# Fitting an antibody Fv to a helical face of a DUF768 protein

How does an antibody grip a helical surface where aromatic rings sit among charges of both signs? The rings need cover, but burying a neighbouring charge without a partner is costly. That was the problem posed by this DUF768 domain-containing protein from an unclassified Hyphomicrobium.

Target sequence: MSTRTTKFLTDWLRWHVVGRVASAEDIPALAAKCLHDAWSEGISRYDLEGAVGSLEDCIREGLLQVKK

Starting Fv: VH: QVQLVQSGAEVKKPGASVKVSCKASGYTFTDYFMHWVRQAPGQGLEWMGETGPDEDYTTYNEKFKGKATMTRDTSTSTAYMELSSLRSEDTAVYYCTITRFGSTSFQYWGQGTLVTVSS VL: DIVMTQTPLSLSVTPGQPASISCRSSQSLVSSSGNTYLEWYLQKPGQSPKLLIYKASNRASGVPDRFSGSGSGTDFTLKISRVEAEDVGVYYCFQTKQLPLTFGQGTKLEIK

Backbone model:
Amino acid sequence: MSTRTTKFLTDWLRWHVVGRVASAEDIPALAAKCLHDAWSEGISRYDLEGAVGSLEDCIREGLLQVKK
Amino acid sequence: QVQLVQSGAEVKKPGASVKVSCKASGYTFTDYFMHWVRQAPGQGLEWMGETGPDEDYTTYNEKFKGKATMTRDTSTSTAYMELSSLRSEDTAVYYCTITRFGSTSFQYWGQGTLVTVSS
Amino acid sequence: DIVMTQTPLSLSVTPGQPASISCRSSQSLVSSSGNTYLEWYLQKPGQSPKLLIYKASNRASGVPDRFSGSGSGTDFTLKISRVEAEDVGVYYCFQTKQLPLTFGQGTKLEIK
Repeated sequence: MSTRTTKFLTDWLRWHVVGRVASAEDIPALAAKCLHDAWSEGISRYDLEGAVGSLEDCIREGLLQVKK
Repeated sequence: QVQLVQSGAEVKKPGASVKVSCKASGYTFTDYFMHWVRQAPGQGLEWMGETGPDEDYTTYNEKFKGKATMTRDTSTSTAYMELSSLRSEDTAVYYCTITRFGSTSFQYWGQGTLVTVSS
Repeated sequence: DIVMTQTPLSLSVTPGQPASISCRSSQSLVSSSGNTYLEWYLQKPGQSPKLLIYKASNRASGVPDRFSGSGSGTDFTLKISRVEAEDVGVYYCFQTKQLPLTFGQGTKLEIK
């Protein structure tokens, strides 16, 4: 499991997901944006899913984290 | 060595639909995002959306949601863009282009497909 | 959406003279990885666009060294040190930092 992949995803979730006001309807769009951004950085869907399993579930969990 | 060959020009009436194809060769179809770019006559370039190397994820520019449907067929190395409920303002040249893994640049472009919508 | 604003929209240049095109983005184009996702394209009459510059300052393969890109954050410049007849066309800046990807309006370069 790549530390580069884990760092990318942690930073991406912090920037785009954690503490954001968004709905479950946004999850497919957020996943698509994450895949786009990862691709630009040389990180494949296989790499991401190897790190976290379901990308959409990972994003869903991140949206439940409320920023005060 | 990478080539993107698009389907030929189309003339359509308002209300019809059109499906533009973009066949990739000279590179593995699953190694890139496919993008579609529109250019109305005498106008600038507009990014319409992208389909990732996996068929599951497509991102549309909001301006074209509901108008455009983008798909890929990996067995034929061909991407498609369908435009529905055509109106005269949909008259444009439509380009396909790709981004390689680890890049954001459009190095390779199709030749463009002119779609003309006239009554 | 990140708005890309080009100036001038039209430019008429005597062959052999320099040209400069500006592009401003409504938000920073620097990613968390430190890359600046700004590109320049040239569309010659009747042709598909061609990549000139990527990541603000890197020339694409086969692009003459009279083309250079510079800038940071939100302000970017494409320079042509000596304009040639083959440089005629429309120049676009393009941001790839975030979706939707967006082009500038284009700058038409003509020869006097």

All structures and binding effects here were model predictions, and experiments might show something different. Numbering runs sequentially along each chain, without an antibody scheme. Each step was built on the baseline, meaning the best design so far.

## Heavy CDR3 and light CDR1

Step 1 changed heavy Phe101 to Leu and light Ser32 to Phe. Phe101 had lain against target Trp39, Gly42, Ile43 and Ser44, while Ser32 had no steady contact. The predicted hold on the target was firmer, and both mutations entered the baseline.

Leu101 kept the same neighbours, and Phe32 reached target Phe8, Asp11, Trp12 and His16. Covering that largely aromatic patch plausibly helped, although neither mutation was tested alone.

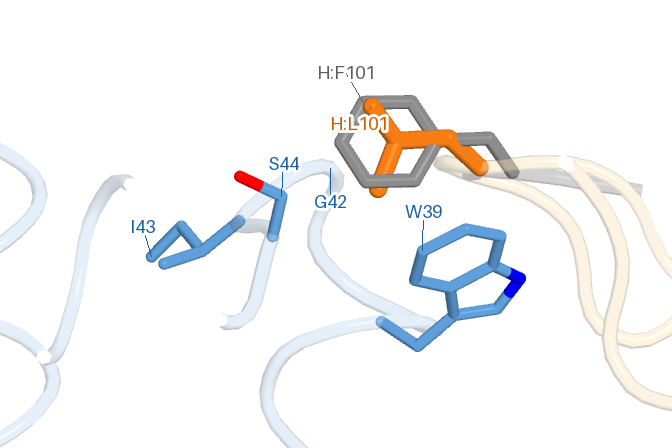
Heavy Phe101 to Leu beside target Trp39, Gly42, Ile43 and Ser44, with the old side chain gray, the new one orange and target residues blue. In every panel, a dashed line is a polar contact in that particular model; the description keeps to bonds found in a majority of the models.

Step 2 changed light Ser33, which hydrogen-bonded to target Glu41, to Arg. This was predicted to be neutral for binding, so the baseline stood. Arg33 formed a salt bridge with target Asp11 and rested against Phe8 and Glu41, perhaps just repaying the lost hydrogen bond.

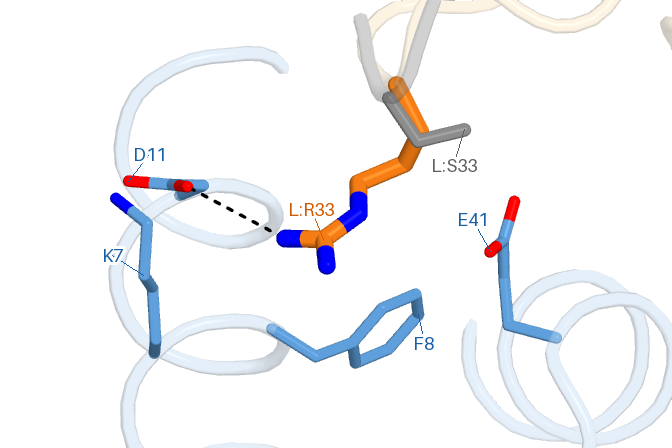
Light Ser33 to Arg with target Phe8, Asp11 and Glu41.

Step 3 changed heavy Thr104, which sat against target Ser40, to Tyr. Predicted engagement waned sharply, and no reliable pose emerged. A large ring may not have fitted where the small threonine had.

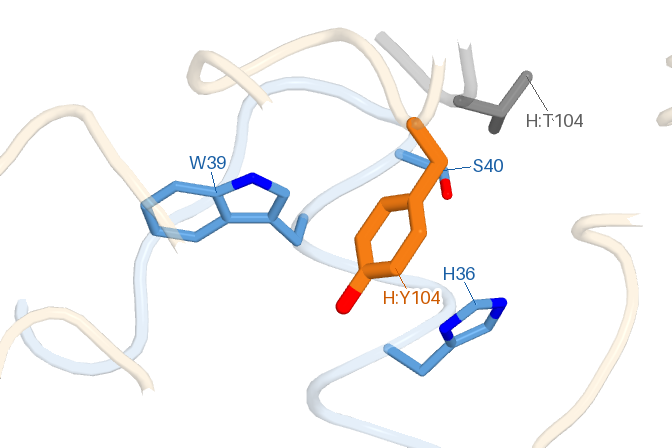
Heavy Thr104 to Tyr with target His36, Trp39 and Ser40.

## Heavy CDR2 and the light-chain loops

Step 4 changed heavy Glu55 to Arg and heavy Tyr57 to Asn. Glu55 had no steady contact, while Tyr57 covered target Ala31, Ala32 and Leu35 and hydrogen-bonded to target Glu56. The computed result was a large loss against the baseline.

The variant could not be placed with confidence. Losing the ring or adding positive charge near target Arg45 could each have contributed.

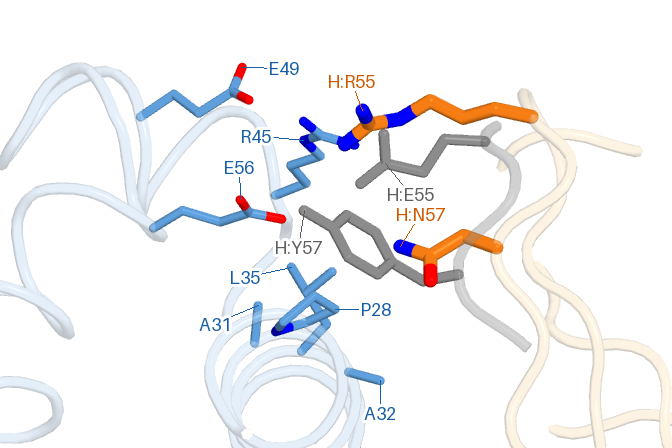
Heavy Tyr57 to Asn and Glu55 to Arg, laid onto the earlier pose, with target Ala31, Ala32, Leu35, Arg45 and Glu56.

Step 5 changed heavy Ser103 to Ala and light Leu99 to Arg. Ser103 had grazed target Trp39 and Ser40, and Leu99 had packed against target Lys33 and His36. According to the prediction, the pair made the binder worse at holding the target.

Ala103 remained peripheral, and Arg99 kept only His36. Heavy Thr59 gained a hydrogen bond to that histidine, but heavy Tyr57 and light Leu101 lost contacts. Arginine may have been an awkward neighbour for the positive target Lys33.

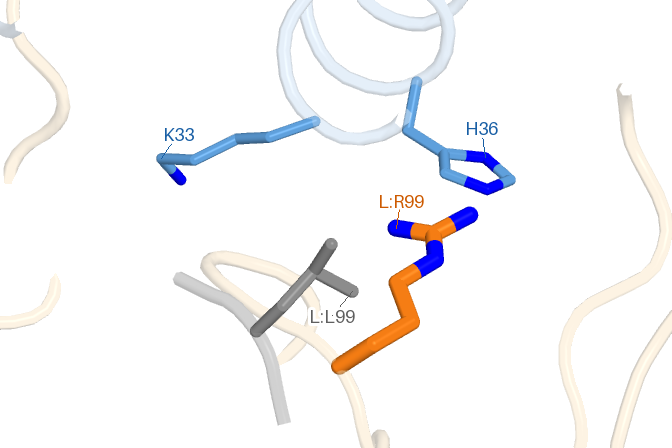
Light Leu99 to Arg with target Lys33 and His36.

Step 6 changed heavy Tyr57 to Gly and light Phe32 to Ser, at the target's Leu35 and Phe8/Trp12 patches respectively. The modelled hold was far looser, with no dependable pose. Removing a ring from both patches probably left too little nonpolar contact.

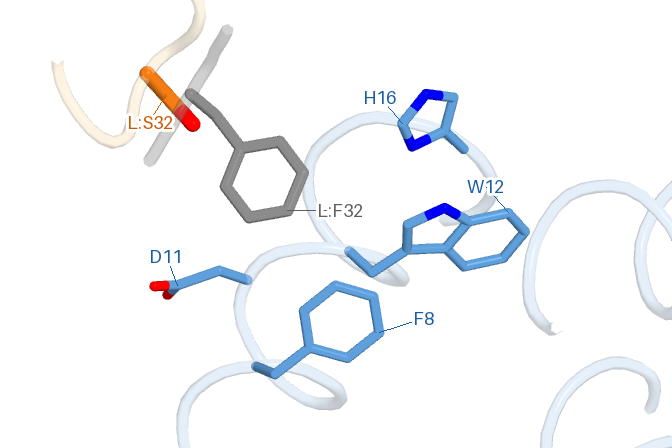
Light Phe32 to Ser, laid onto the earlier pose, with target Phe8, Asp11, Trp12 and His16.

Step 7 changed light Asn35 to Asp and light Thr96 to Ser. The originals had only brushed target Glu41 and His36, respectively. The pair was predicted to be highly detrimental, and gave no trustworthy pose. Asp35 might have repelled Glu41, but such light contacts did not explain so large a drop.

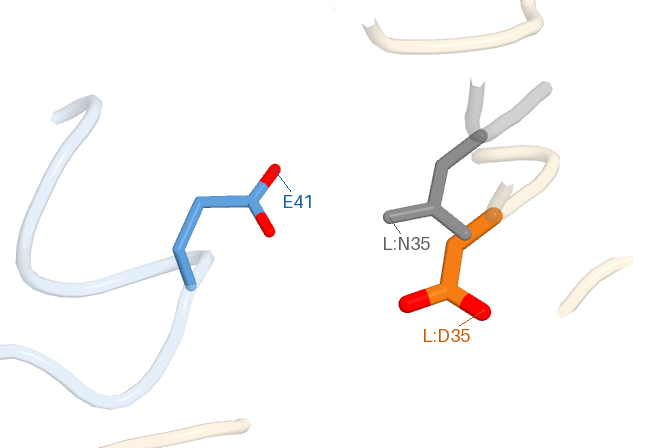
Light Asn35 to Asp with target Glu41.

Step 8 changed heavy Tyr57 to Arg alone, at its contact with target Ala31, Ala32, Leu35 and Glu56. Predicted engagement weakened.

Arg57 lost those contacts and sat close to target Arg45. Heavy Glu50 also let go of target His36, which gained a backbone hydrogen bond with light Thr96. Lost packing and like-charge repulsion were the likely costs.

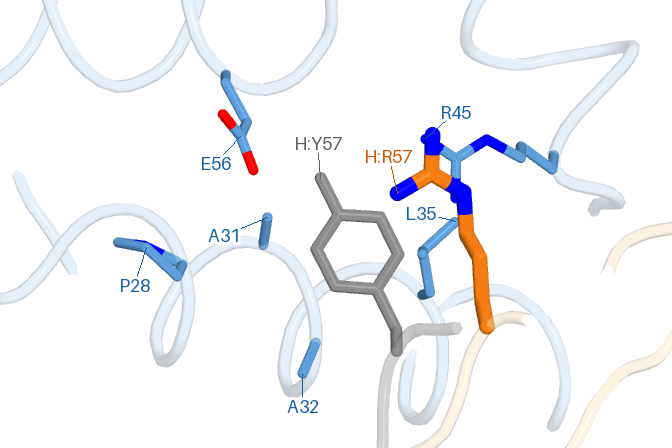
Heavy Tyr57 to Arg with target Ala31, Ala32, Leu35, Arg45 and Glu56.

Step 9 changed heavy Pro53 to Leu and heavy Tyr57 to Glu. Proline had rested on target Trp39, and tyrosine on the Leu35 patch. The computed result was a loss relative to the baseline.

The pose shifted, neither new residue made steady contact, and heavy Glu50 and light Leu101 left target His36. With neither charge succeeding at heavy 57, the ring's packing seemed to matter, though Leu53 clouded that comparison.

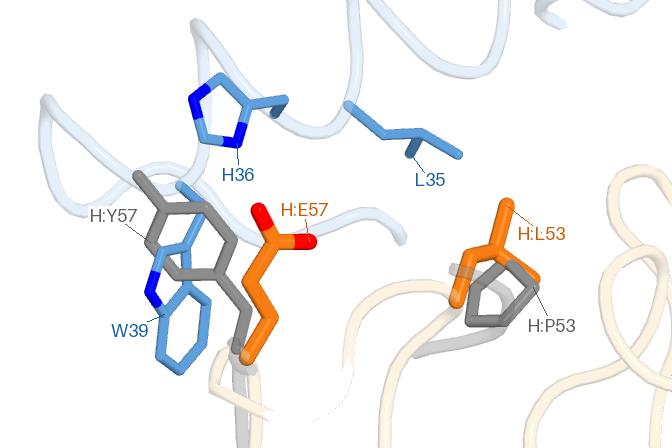
Heavy Tyr57 to Glu and Pro53 to Leu, with the old binder laid onto the new pose, beside target Leu35, His36 and Trp39.

## Around target His36, Trp39 and Glu41

Step 10 changed heavy Glu50 to Trp and light Phe32 to Val. Glu50 had touched and hydrogen-bonded to target His36, and Phe32 had covered target Phe8, Asp11, Trp12 and His16. The prediction made this variant worse at holding the target.

Trp50 met His36 without the hydrogen bond, light Leu101 lost that histidine, and Val32 reached only target Trp15. Valine was probably too small for the patch, though Trp50 may have shared the blame.

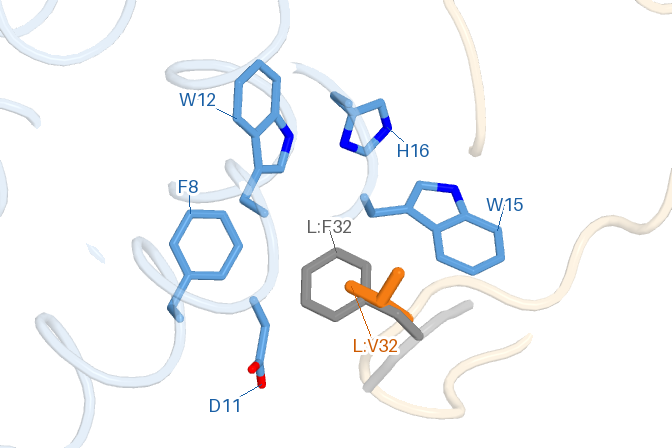
Light Phe32 to Val with target Phe8, Asp11, Trp12, Trp15 and His16.

Step 11 changed heavy Leu101, lying along target Trp39, Gly42, Ile43 and Ser44, to Glu. The predicted hold was looser. Glu101 kept only Trp39 and Gly42 and came close to target Asp47, suggesting both poorer packing and charge repulsion.

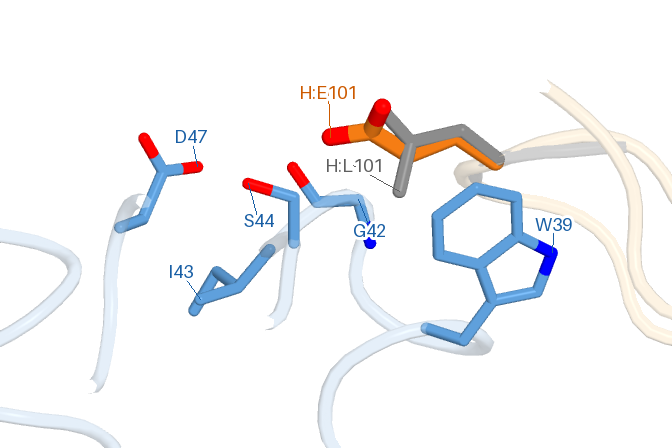
Heavy Leu101 to Glu with target Trp39, Gly42, Ile43, Ser44 and Asp47.

Step 12 changed heavy Glu50, the hydrogen-bond partner of target His36, to Asn. This was predicted to be neutral, and the baseline was kept.

Asn50 made no steady contact, light Leu101 left His36, and heavy Tyr57 left target Ala32. Light Thr96 gained a backbone hydrogen bond with His36, which may have compensated.

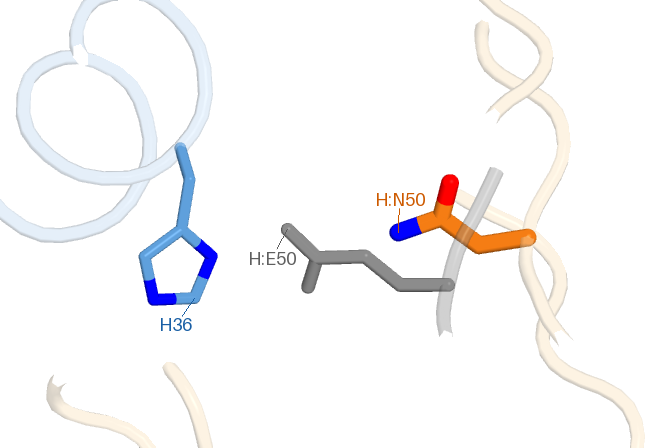
Heavy Glu50 to Asn with target His36.

Step 13 changed heavy Phe33, which packed against target His36 and Trp39, to Gln. Predicted engagement intensified, and this became the baseline.

Gln33 kept only Trp39. Light Thr96 gained its backbone hydrogen bond with His36 and light Leu99 reached target Ala32, while heavy Glu50 left His36 and heavy Tyr57 left target Ala31. The slimmer side chain may have let the helix settle toward the light chain. That hydrogen bond alone could not explain the gain, having also appeared in steps 8 and 12.

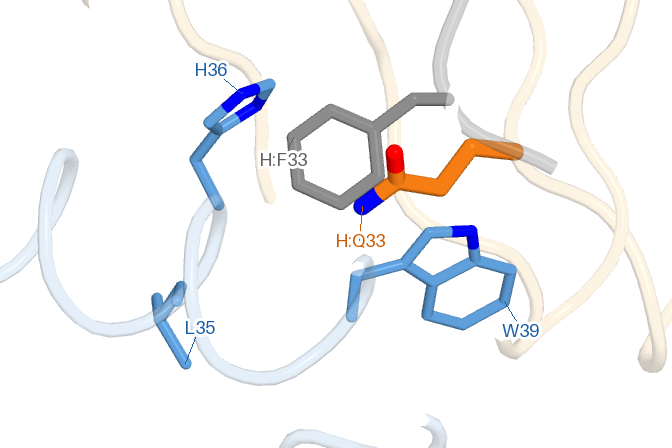
Heavy Phe33 to Gln with target Leu35, His36 and Trp39.

Step 14 changed heavy Tyr57 to Gly and heavy Gly102 to Asp. Tyr57 by then lay against target Leu35 and Arg45, and Gly102 shared a backbone-to-backbone hydrogen bond with target Trp39. The computed result was a large loss, without a credible pose. Ring removal, crowding of that close backbone approach, or both may have been responsible.

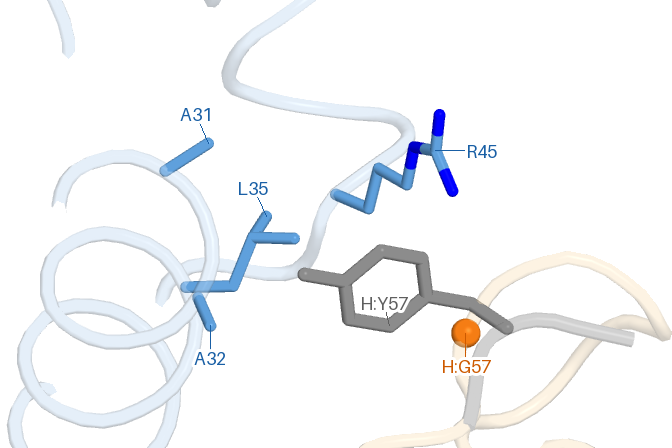
Heavy Tyr57 to Gly, laid onto the earlier pose, with target Ala31, Ala32, Leu35 and Arg45.

Step 15 changed light Ser33, still hydrogen-bonded to target Glu41, to Arg. According to the prediction, the binder became better at holding the target, and the mutation was kept.

Arg33 formed salt bridges with both target Asp11 and Glu41, while light Asn35 and Tyr37 lost their hydrogen bonds to Glu41. Heavy Asp54 also gained a salt bridge with target Arg45. Only heavy Gln33 distinguished this variant from step 2, so it may have repositioned the interface enough for arginine to pair with both acids.

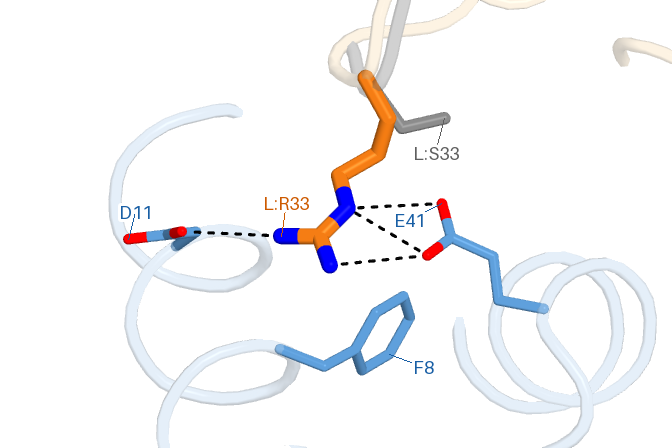
Light Ser33 to Arg with target Phe8, Asp11 and Glu41.

## What this target wants

The best design carried heavy Gln33 and Leu101 with light Phe32 and Arg33. It was predicted to bind far better than the starting Fv, with a moderately confident interface.

Final Fv: VH: QVQLVQSGAEVKKPGASVKVSCKASGYTFTDYQMHWVRQAPGQGLEWMGETGPDEDYTTYNEKFKGKATMTRDTSTSTAYMELSSLRSEDTAVYYCTITRLGSTSFQYWGQGTLVTVSS VL: DIVMTQTPLSLSVTPGQPASISCRSSQSLVSFRGNTYLEWYLQKPGQSPKLLIYKASNRASGVPDRFSGSGSGTDFTLKISRVEAEDVGVYYCFQTKQLPLTFGQGTKLEIK

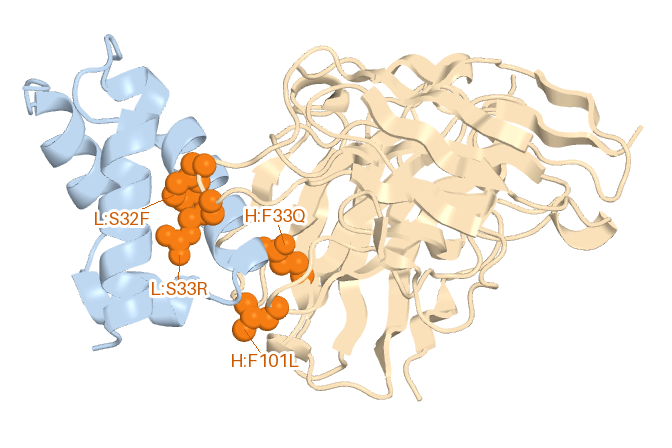
The whole final complex, with the target pale blue, the binder pale orange and side chains that differ from the start as orange spheres.

The predictions favored enclosing target Trp39 with heavy Gln33, Pro53 and a nonpolar residue at 101, backed by backbone hydrogen bonds from heavy Arg100 and Gly102. They also favored two flanking rings: heavy Tyr57 over target Leu35, and light Phe32 over target Phe8, Trp12, Trp15 and His16. Light Thr96, Leu99 and Leu101 held target His36, while heavy Glu50 appeared dispensable.

The favored charge pairs were heavy Asp54 with target Arg45 and, once heavy Gln33 was present, light Arg33 with target Asp11 and Glu41.

Single mutations argued against a bulky ring at heavy 104, an acid at heavy 101 and arginine at heavy 57. Paired mutations warned, less certainly, against shrinking either flanking ring or adding charge at heavy 102, light 35 or light 99.